Biochemist: What surface does this minibinder cover on its target, a STAS/SEC14 domain-containing protein from Cyanobacteriota?

The target sequence is: MIEYRNNPNNNIVEISVEGKITEADFDHVIAQLKADIEKHGKLRILEEIRSFTGIDPIALWKDVRFGFAHVNDFTHAAVVADAKWMRTFAEAVSSVLSVEVKAFEASQIEAARTWLMNI

The starting binder is: QTREERRERIRKFLRRAKRIAKSGSPILKAFAVYTLLFIKAAEEDDPEMADKILSTIEEVADSL

Co-folded model of the target and the binder:
Amino acid sequence: MIEYRNNPNNNIVEISVEGKITEADFDHVIAQLKADIEKHGKLRILEEIRSFTGIDPIALWKDVRFGFAHVNDFTHAAVVADAKWMRTFAEAVSSVLSVEVKAFEASQIEAARTWLMNI
Amino acid sequence: QTREERRERIRKFLRRAKRIAKSGSPILKAFAVYTLLFIKAAEEDDPEMADKILSTIEEVADSL
């Protein structure tokens, strides 16, 4: 499941992941991300991982395709997760992309929002 | 699954990705890099998740 939140007054979007990511979940989020990219140009994104149990193969493929096609449409990403390996993964991805990634624990979601707001 | 068994499966996947990348598919190279970072991050703290992601990667490769 993926929840999507945007704000018409800025270029910050939020997603929250819980459990398994399906193809339908990813198609819905991609459509909303594309619309916000068209409206605002470059985005800042908060990715809250409440839990993660798996991802559909086609959703994983689409995730990589979307990221490859839109690598320059994101400037900053805050990753909020209690699982240490998720924060480690986010930092590793940052080392190969131009997106500035900062990782936060779940209890620090408001700090993540503040970091994105004060860029 | 053991770390050695997972490494053997990763090595097999990398040989497939390398063959496909020679055919001029930069998106497949990006897929390989991204998914290997995913497995590397999970492996120490959640090896069951690393196994699951590797199986997912193999399913993607089989459908290409």
């Amino acid at each position: 499941m993926i929840e999507y939140r945007n704000n018409p007054n800025n270029n910050i979007v939020e997603i929250s992941v819980e459990g398994k990511i399906t193809e339908a979940d990813f198609d819905h989020v991609i459509a909303q991300l594309k619309a916000d990219i068209e409206k605002h140009g470059k985005l800042r994104i908060l990715e809250e991982i409440r839990s993660f149990t798996g991802i559909d193969p086609i959703a994983l493929w689409k995730d990589v395709r979307f990221g490859f096609a839109h690598v320059n449409d994101f400037t900053h990403a805050a990753v909020v997760a209690d699982a240490k390996w998720m924060r480690t993964f986010a930092e590793a991805v940052s080392s190969v992309l131009s997106v500035e990634v900062k990782a936060f624990e779940a209890s620090q979601i408001e700090a993540a929002r503040t970091w994105l707001m004060n860029i | 699954q053991t770390r050695e068994e997972r490494r053997e499966r990763i090595r097999k996947f990398l040989r497939r990705a390398k063959r496909i990348a020679k055919s001029g598919s930069p998106i497949l190279k990006a897929f390989a890099v991204y998914t290997l970072l995913f497995i590397k991050a999970a492996e120490e703290d959640d090896p069951e998740m690393a196994d699951k992601i590797l199986s997912t990667i193999e399913e993607v490769a089989d459908s290409l």

Structural biologist: A largely hydrophobic patch comprising the target's loop from Phe52 to Ile55 and helical residues from Pro57 to Phe68 and Lys84 to Val96. The binder covers it with its second and third helices. All structures and binding effects here are computed, so they are plausible guesses rather than measurements.

Biochemist: What does p.Tyr34Gln do to the binder?

Structural biologist: Tyr34, in helix 2, hydrogen-bonds to target Asp63 and lies against Val64, Phe89 and Val93. The mutant is predicted to bind far worse and cannot be placed reliably. Glutamine probably cannot replace the ring's hydrophobic packing.

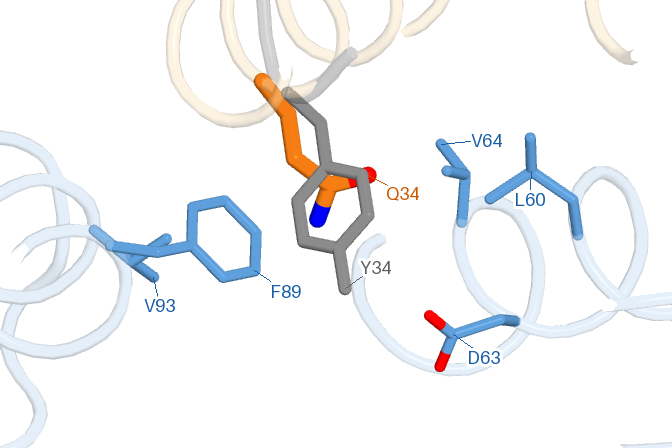
The p.Tyr34Gln mutant overlaid on the parent's pose, with the old side chain gray, the new one orange, and target Asp63, Val64, Phe89 and Val93 blue. Each close-up shows one of several predicted models, with close polar atoms joined by dashes; only those that persist from model to model count as bonds in the text.

Biochemist: And p.Met49Trp?

Structural biologist: Met49, in helix 3, touches target Phe52, Thr53 and Trp85. Predicted binding is far worse, with no dependable arrangement of the complex. Tryptophan may be too bulky here.

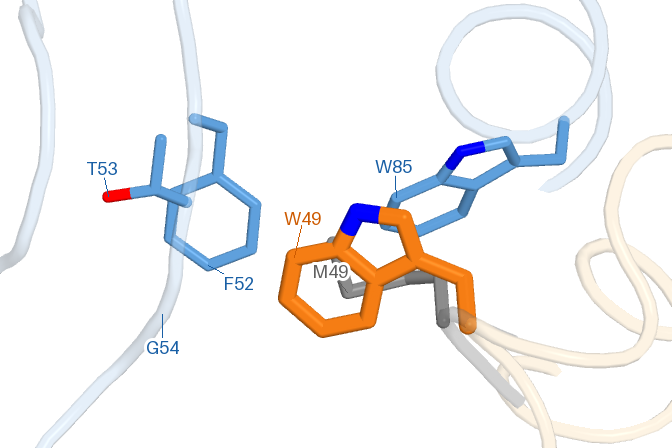
The p.Met49Trp site beside target Phe52, Thr53 and Trp85.

Biochemist: What about p.Ile27Gln with p.Asp46Met?

Structural biologist: Ile27, in helix 2, contacts target Trp61, Val64, Arg65 and Phe68, while the binder's loop residue Asp46 grazes target Trp85. This pair is predicted to bind far worse. Its placement is uncertain, and neither mutation can be blamed alone.

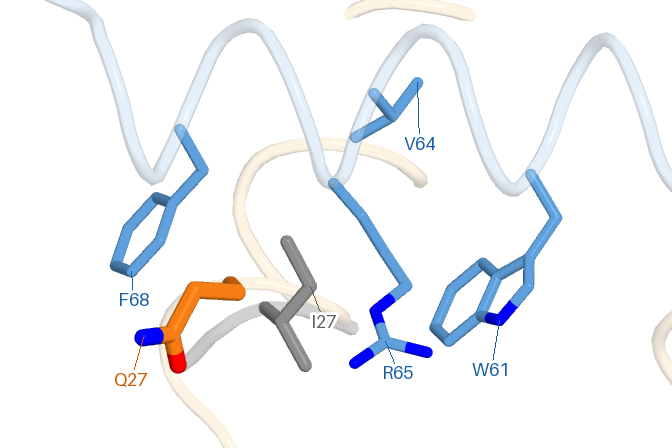
The p.Ile27Gln change overlaid on the parent's pose, near target Trp61, Val64, Arg65 and Phe68.

Biochemist: How do p.Met49Glu and p.Ile53Phe fare together?

Structural biologist: Met49 rests on target Phe52, Thr53 and Trp85; Ile53, also in binder helix 3, makes no consistent target contact. The mutant is predicted to bind far worse, and no convincing complex emerges. Burying a charge or crowding in another ring could be responsible.

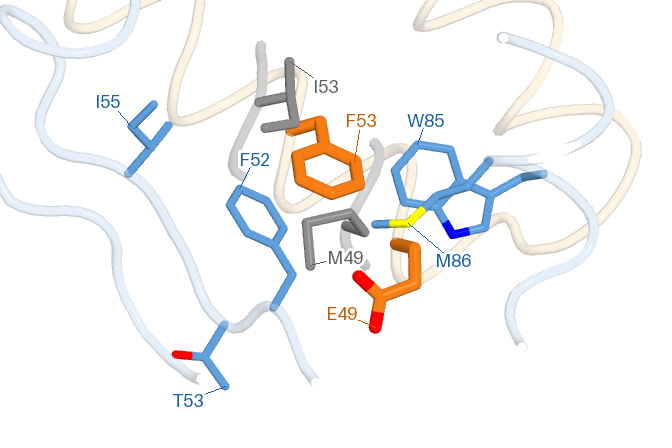
The p.Met49Glu and p.Ile53Phe sites with target Phe52, Thr53 and Trp85.

Biochemist: What happens with p.Lys52Tyr?

Structural biologist: Lys52, in helix 3, hydrogen-bonds to the backbone of target Thr53. This mutant is predicted to bind better and becomes the parent sequence, the basis for further mutations and comparisons. Tyr52 lies on target Gly54 and hydrogen-bonds to the Ile55 backbone; a flat ring probably suits the backbone that glycine leaves exposed. Binder Asp45 and Asp46 gain contact with target Trp85, while binder Ile27 and Ala30 lose their packing on Val64 and Phe68, respectively.

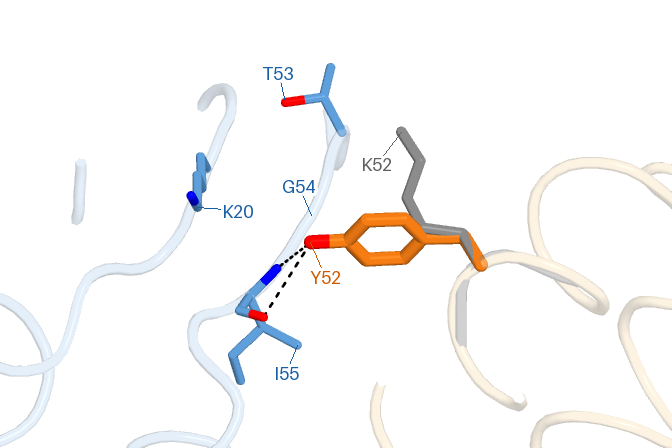
The p.Lys52Tyr site beside target Thr53, Gly54 and Ile55.

Biochemist: And p.Ala30Val with p.Leu37Met?

Structural biologist: Both are in helix 2, where Ala30 skims target Val64 and Phe68, and Leu37 meets target Phe89, Ala92 and Val93. Better binding is predicted, so both join the parent sequence. Val30 rests on target Phe68, and Met37 keeps leucine's partners. Binder Ile27 regains target Val64, and binder Thr35 reaches target Leu60. The pair may fill the interface more snugly, though their contributions cannot be separated.

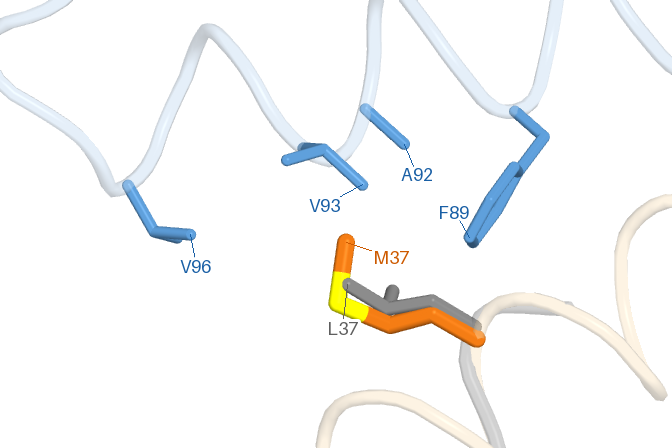
The p.Leu37Met site with target Phe89, Ala92, Val93 and Val96.

Biochemist: What of p.Phe38Val with p.Asp46Ser?

Structural biologist: Phe38, in helix 2, sits among target Phe52, Trp85 and Phe89, and binder Asp46 now leans on that tryptophan. The mutant is predicted to bind far worse. Val38 loses target Phe52, Ser46 has no lasting contact, and target Leu60 and Thr53 lose binder Thr35 and Met49, respectively. Short, branched valine may fill the space and support the helix poorly, but serine could contribute.

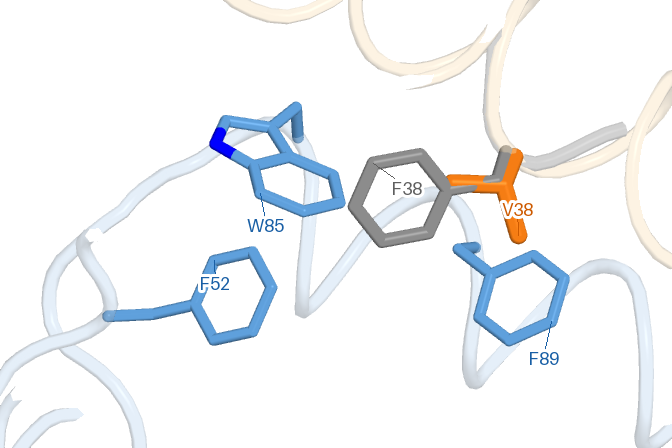
The p.Phe38Val site among target Phe52, Trp85 and Phe89.

Biochemist: And p.Leu28Met with p.Phe38Met?

Structural biologist: Leu28, in helix 2, touches target Trp61, and Phe38 has those same aromatic partners. This mutant is predicted to bind better and becomes the parent sequence. Met28 keeps target Trp61, and Met38 keeps Trp85 and Phe89. Binder Ala41, Asp45 and Ile53 gain target Thr88, Lys84 and Trp85, respectively, while binder Asp46 loses Trp85 and Met49 loses Thr53. Like valine, Met38 gives up target Phe52, so that contact seems dispensable. Methionine's reach and flexibility may help at either position.

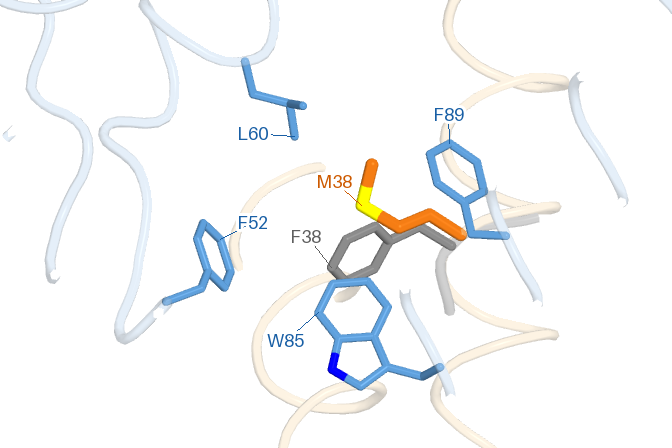
The p.Phe38Met site with target Phe52, Leu60, Trp85 and Phe89.

Biochemist: What does p.Asp45Thr do?

Structural biologist: Asp45, at the end of helix 2, touches target Lys84. Predicted binding is about the same, so the parent sequence stays. Thr45 only brushes target Lys84 and Trp85, suggesting that aspartate's contact adds little.

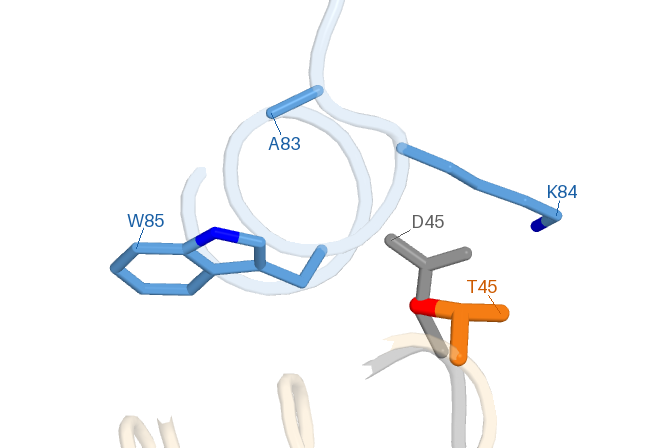
The p.Asp45Thr site near target Ala83, Lys84 and Trp85.

Biochemist: How about p.Phe31Pro with p.Tyr34Gln?

Structural biologist: Phe31, in helix 2, nestles against target Leu60, Trp61 and Val64, and Tyr34 against target Val64 and Phe89. The pair is predicted to bind far worse, without a trustworthy placement. Both rings disappear and proline may distort the helix, although p.Tyr34Gln alone is already damaging in the starting binder.

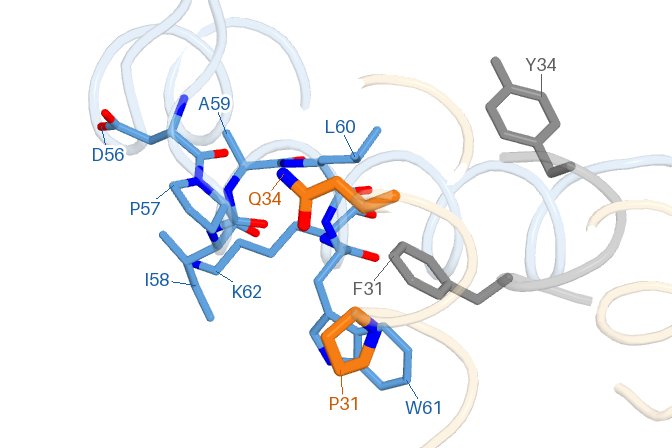
The p.Phe31Pro and p.Tyr34Gln changes overlaid on the parent's pose, with target residues Asp56 through Lys62.

Biochemist: And p.Ile27Asp with p.Met49Leu?

Structural biologist: Ile27 contacts target Trp61, Val64, Arg65 and Phe68; Met49 contacts target Phe52 and Trp85. The mutant is predicted to bind about equally well and is not kept. Asp27 retains target Trp61 and Arg65, forming a salt bridge with the arginine, and Leu49 preserves methionine's contacts. Binder Thr35, Met37 and Ile53 lose target Leu60, Val96 and Trp85, respectively. The charge pairing may offset lost packing.

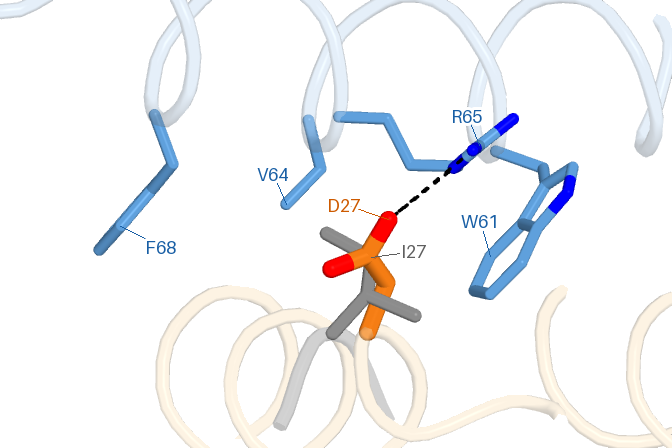
The p.Ile27Asp site with target Trp61, Val64, Arg65 and Phe68.

Biochemist: What about p.Asp45Ala?

Structural biologist: It replaces the aspartate touching target Lys84. Predicted binding is essentially unchanged, and the parent sequence stays. Ala45 has no persistent target contact, again suggesting a peripheral position.

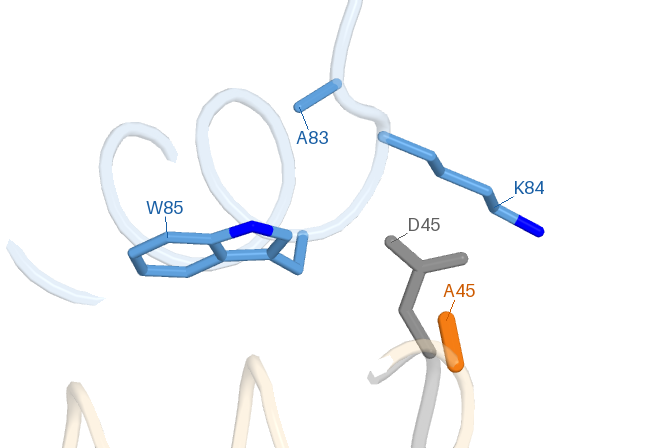
The p.Asp45Ala site near target Ala83, Lys84 and Trp85.

Biochemist: How does p.Phe31Val with p.Ile57Ser compare?

Structural biologist: Phe31 meets target Leu60, Trp61 and Val64, while Ile57, in binder helix 3, just grazes that leucine. This mutant is predicted to bind worse. Val31 loses target Leu60, which Ser57 still only grazes. Binder Val30 gains target Val64, and binder Met37 loses Val96. Valine may leave a gap, or serine may destabilize the binder.

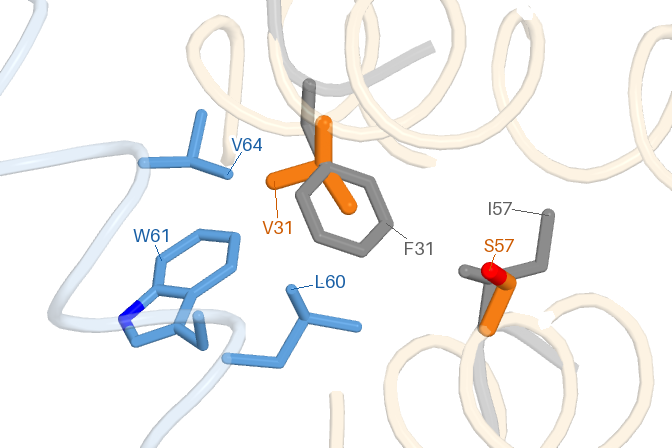
The p.Phe31Val and p.Ile57Ser sites with target Leu60, Trp61 and Val64.

Biochemist: And p.Phe31Arg with p.Val60Leu?

Structural biologist: Phe31 covers that same patch, and Val60, in binder helix 3, touches target Pro57 and Trp61. Far worse binding is predicted, with no reliable docking. Arginine's charge probably suits this nonpolar surface poorly, though leucine's effect is not isolated.

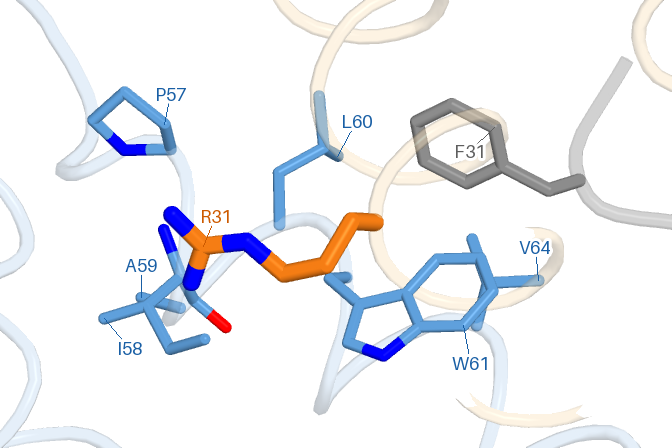
The p.Phe31Arg change overlaid on the parent's pose, near target Pro57, Leu60, Trp61 and Val64.

Biochemist: What about p.Phe31Gln with p.Ala42Ile?

Structural biologist: In helix 2, Phe31 contacts target Leu60, Trp61 and Val64, and Ala42 contacts target Trp85. The mutant is predicted to bind far worse. Gln31 loses target Leu60, while Ile42 keeps Trp85. Binder Thr35, Met38 and Asp45 lose target Leu60, Trp85 and Lys84, respectively, although binder Tyr34 gains a hydrogen bond to target Asp63 and binder Ile53 reaches target Phe52. Glutamine's polarity or isoleucine's bulk may unsettle the packing.

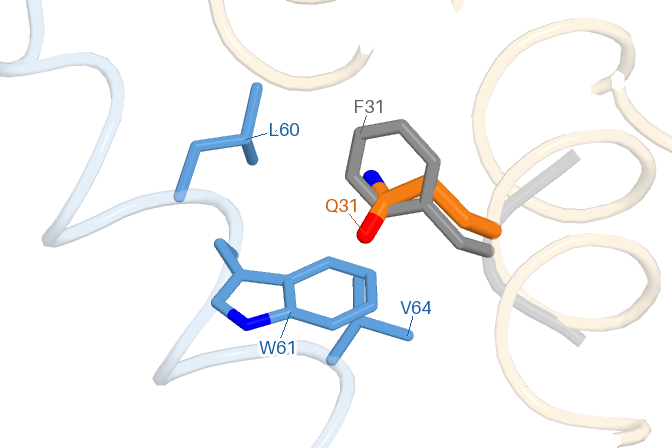
The p.Phe31Gln site beside target Leu60, Trp61 and Val64.

Biochemist: And p.Ile27Pro?

Structural biologist: Ile27 spans target Trp61, Val64, Arg65 and Phe68. The mutant is predicted to bind about as well as the parent sequence, which stays. Pro27 retains only target Arg65, and binder Thr35 loses target Leu60. The contacts do not explain this tolerance, though proline is often accepted near a helix's start.

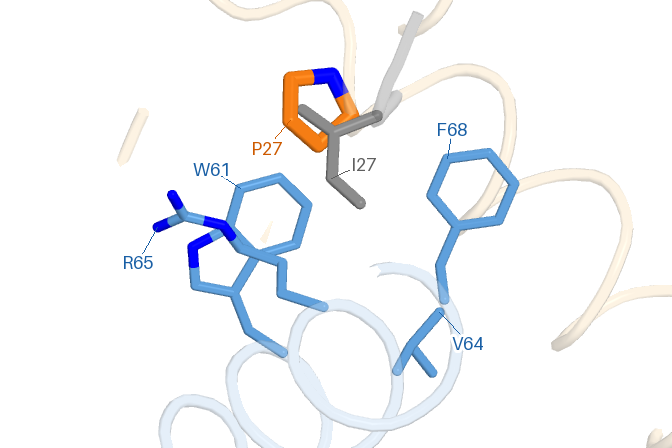
The p.Ile27Pro site with target Trp61, Val64, Arg65 and Phe68.

Biochemist: Which design is best overall?

Structural biologist: The one carrying p.Leu28Met, p.Ala30Val, p.Leu37Met, p.Phe38Met and p.Lys52Tyr, which is predicted to bind far better than the starting binder.

Its sequence is: QTREERRERIRKFLRRAKRIAKSGSPIMKVFAVYTLMMIKAAEEDDPEMADYILSTIEEVADSL

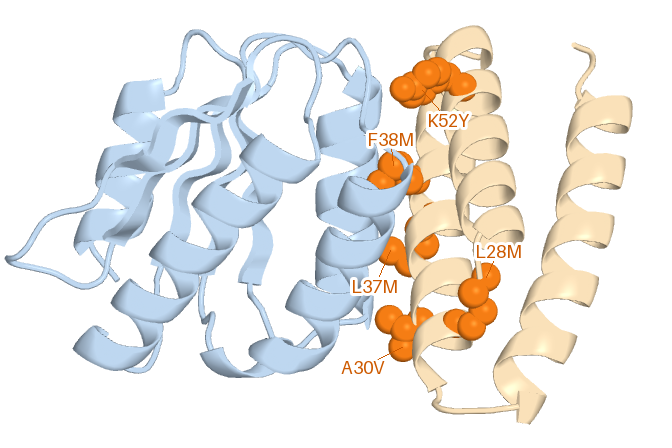
The final complex, with the target pale blue, the binder pale orange, and side chains that differ from the start as orange spheres.

Biochemist: So what does this target want from a binder?

Structural biologist: The predictions favor a hydrophobic face on binder helix 2, with aromatic Phe31 and Tyr34 covering target Leu60, Trp61, Val64 and Phe89. Around them, they favor binder Val30 with Met37, and Met28 with Met38, each supported only as a pair. On helix 3, they favor Tyr52 against the target's loop backbone and a medium-sized nonpolar side chain at position 49, beside target Phe52 and Trp85.

Binder position 45 appears permissive, and position 27 tolerates proline, or aspartate alongside Leu49. The predictions argue against glutamine at 34 and tryptophan at 49. On the weaker evidence of paired mutations, they also disfavor smaller, polar or charged replacements at 31, glutamine at 27, valine at 38 and glutamate at 49.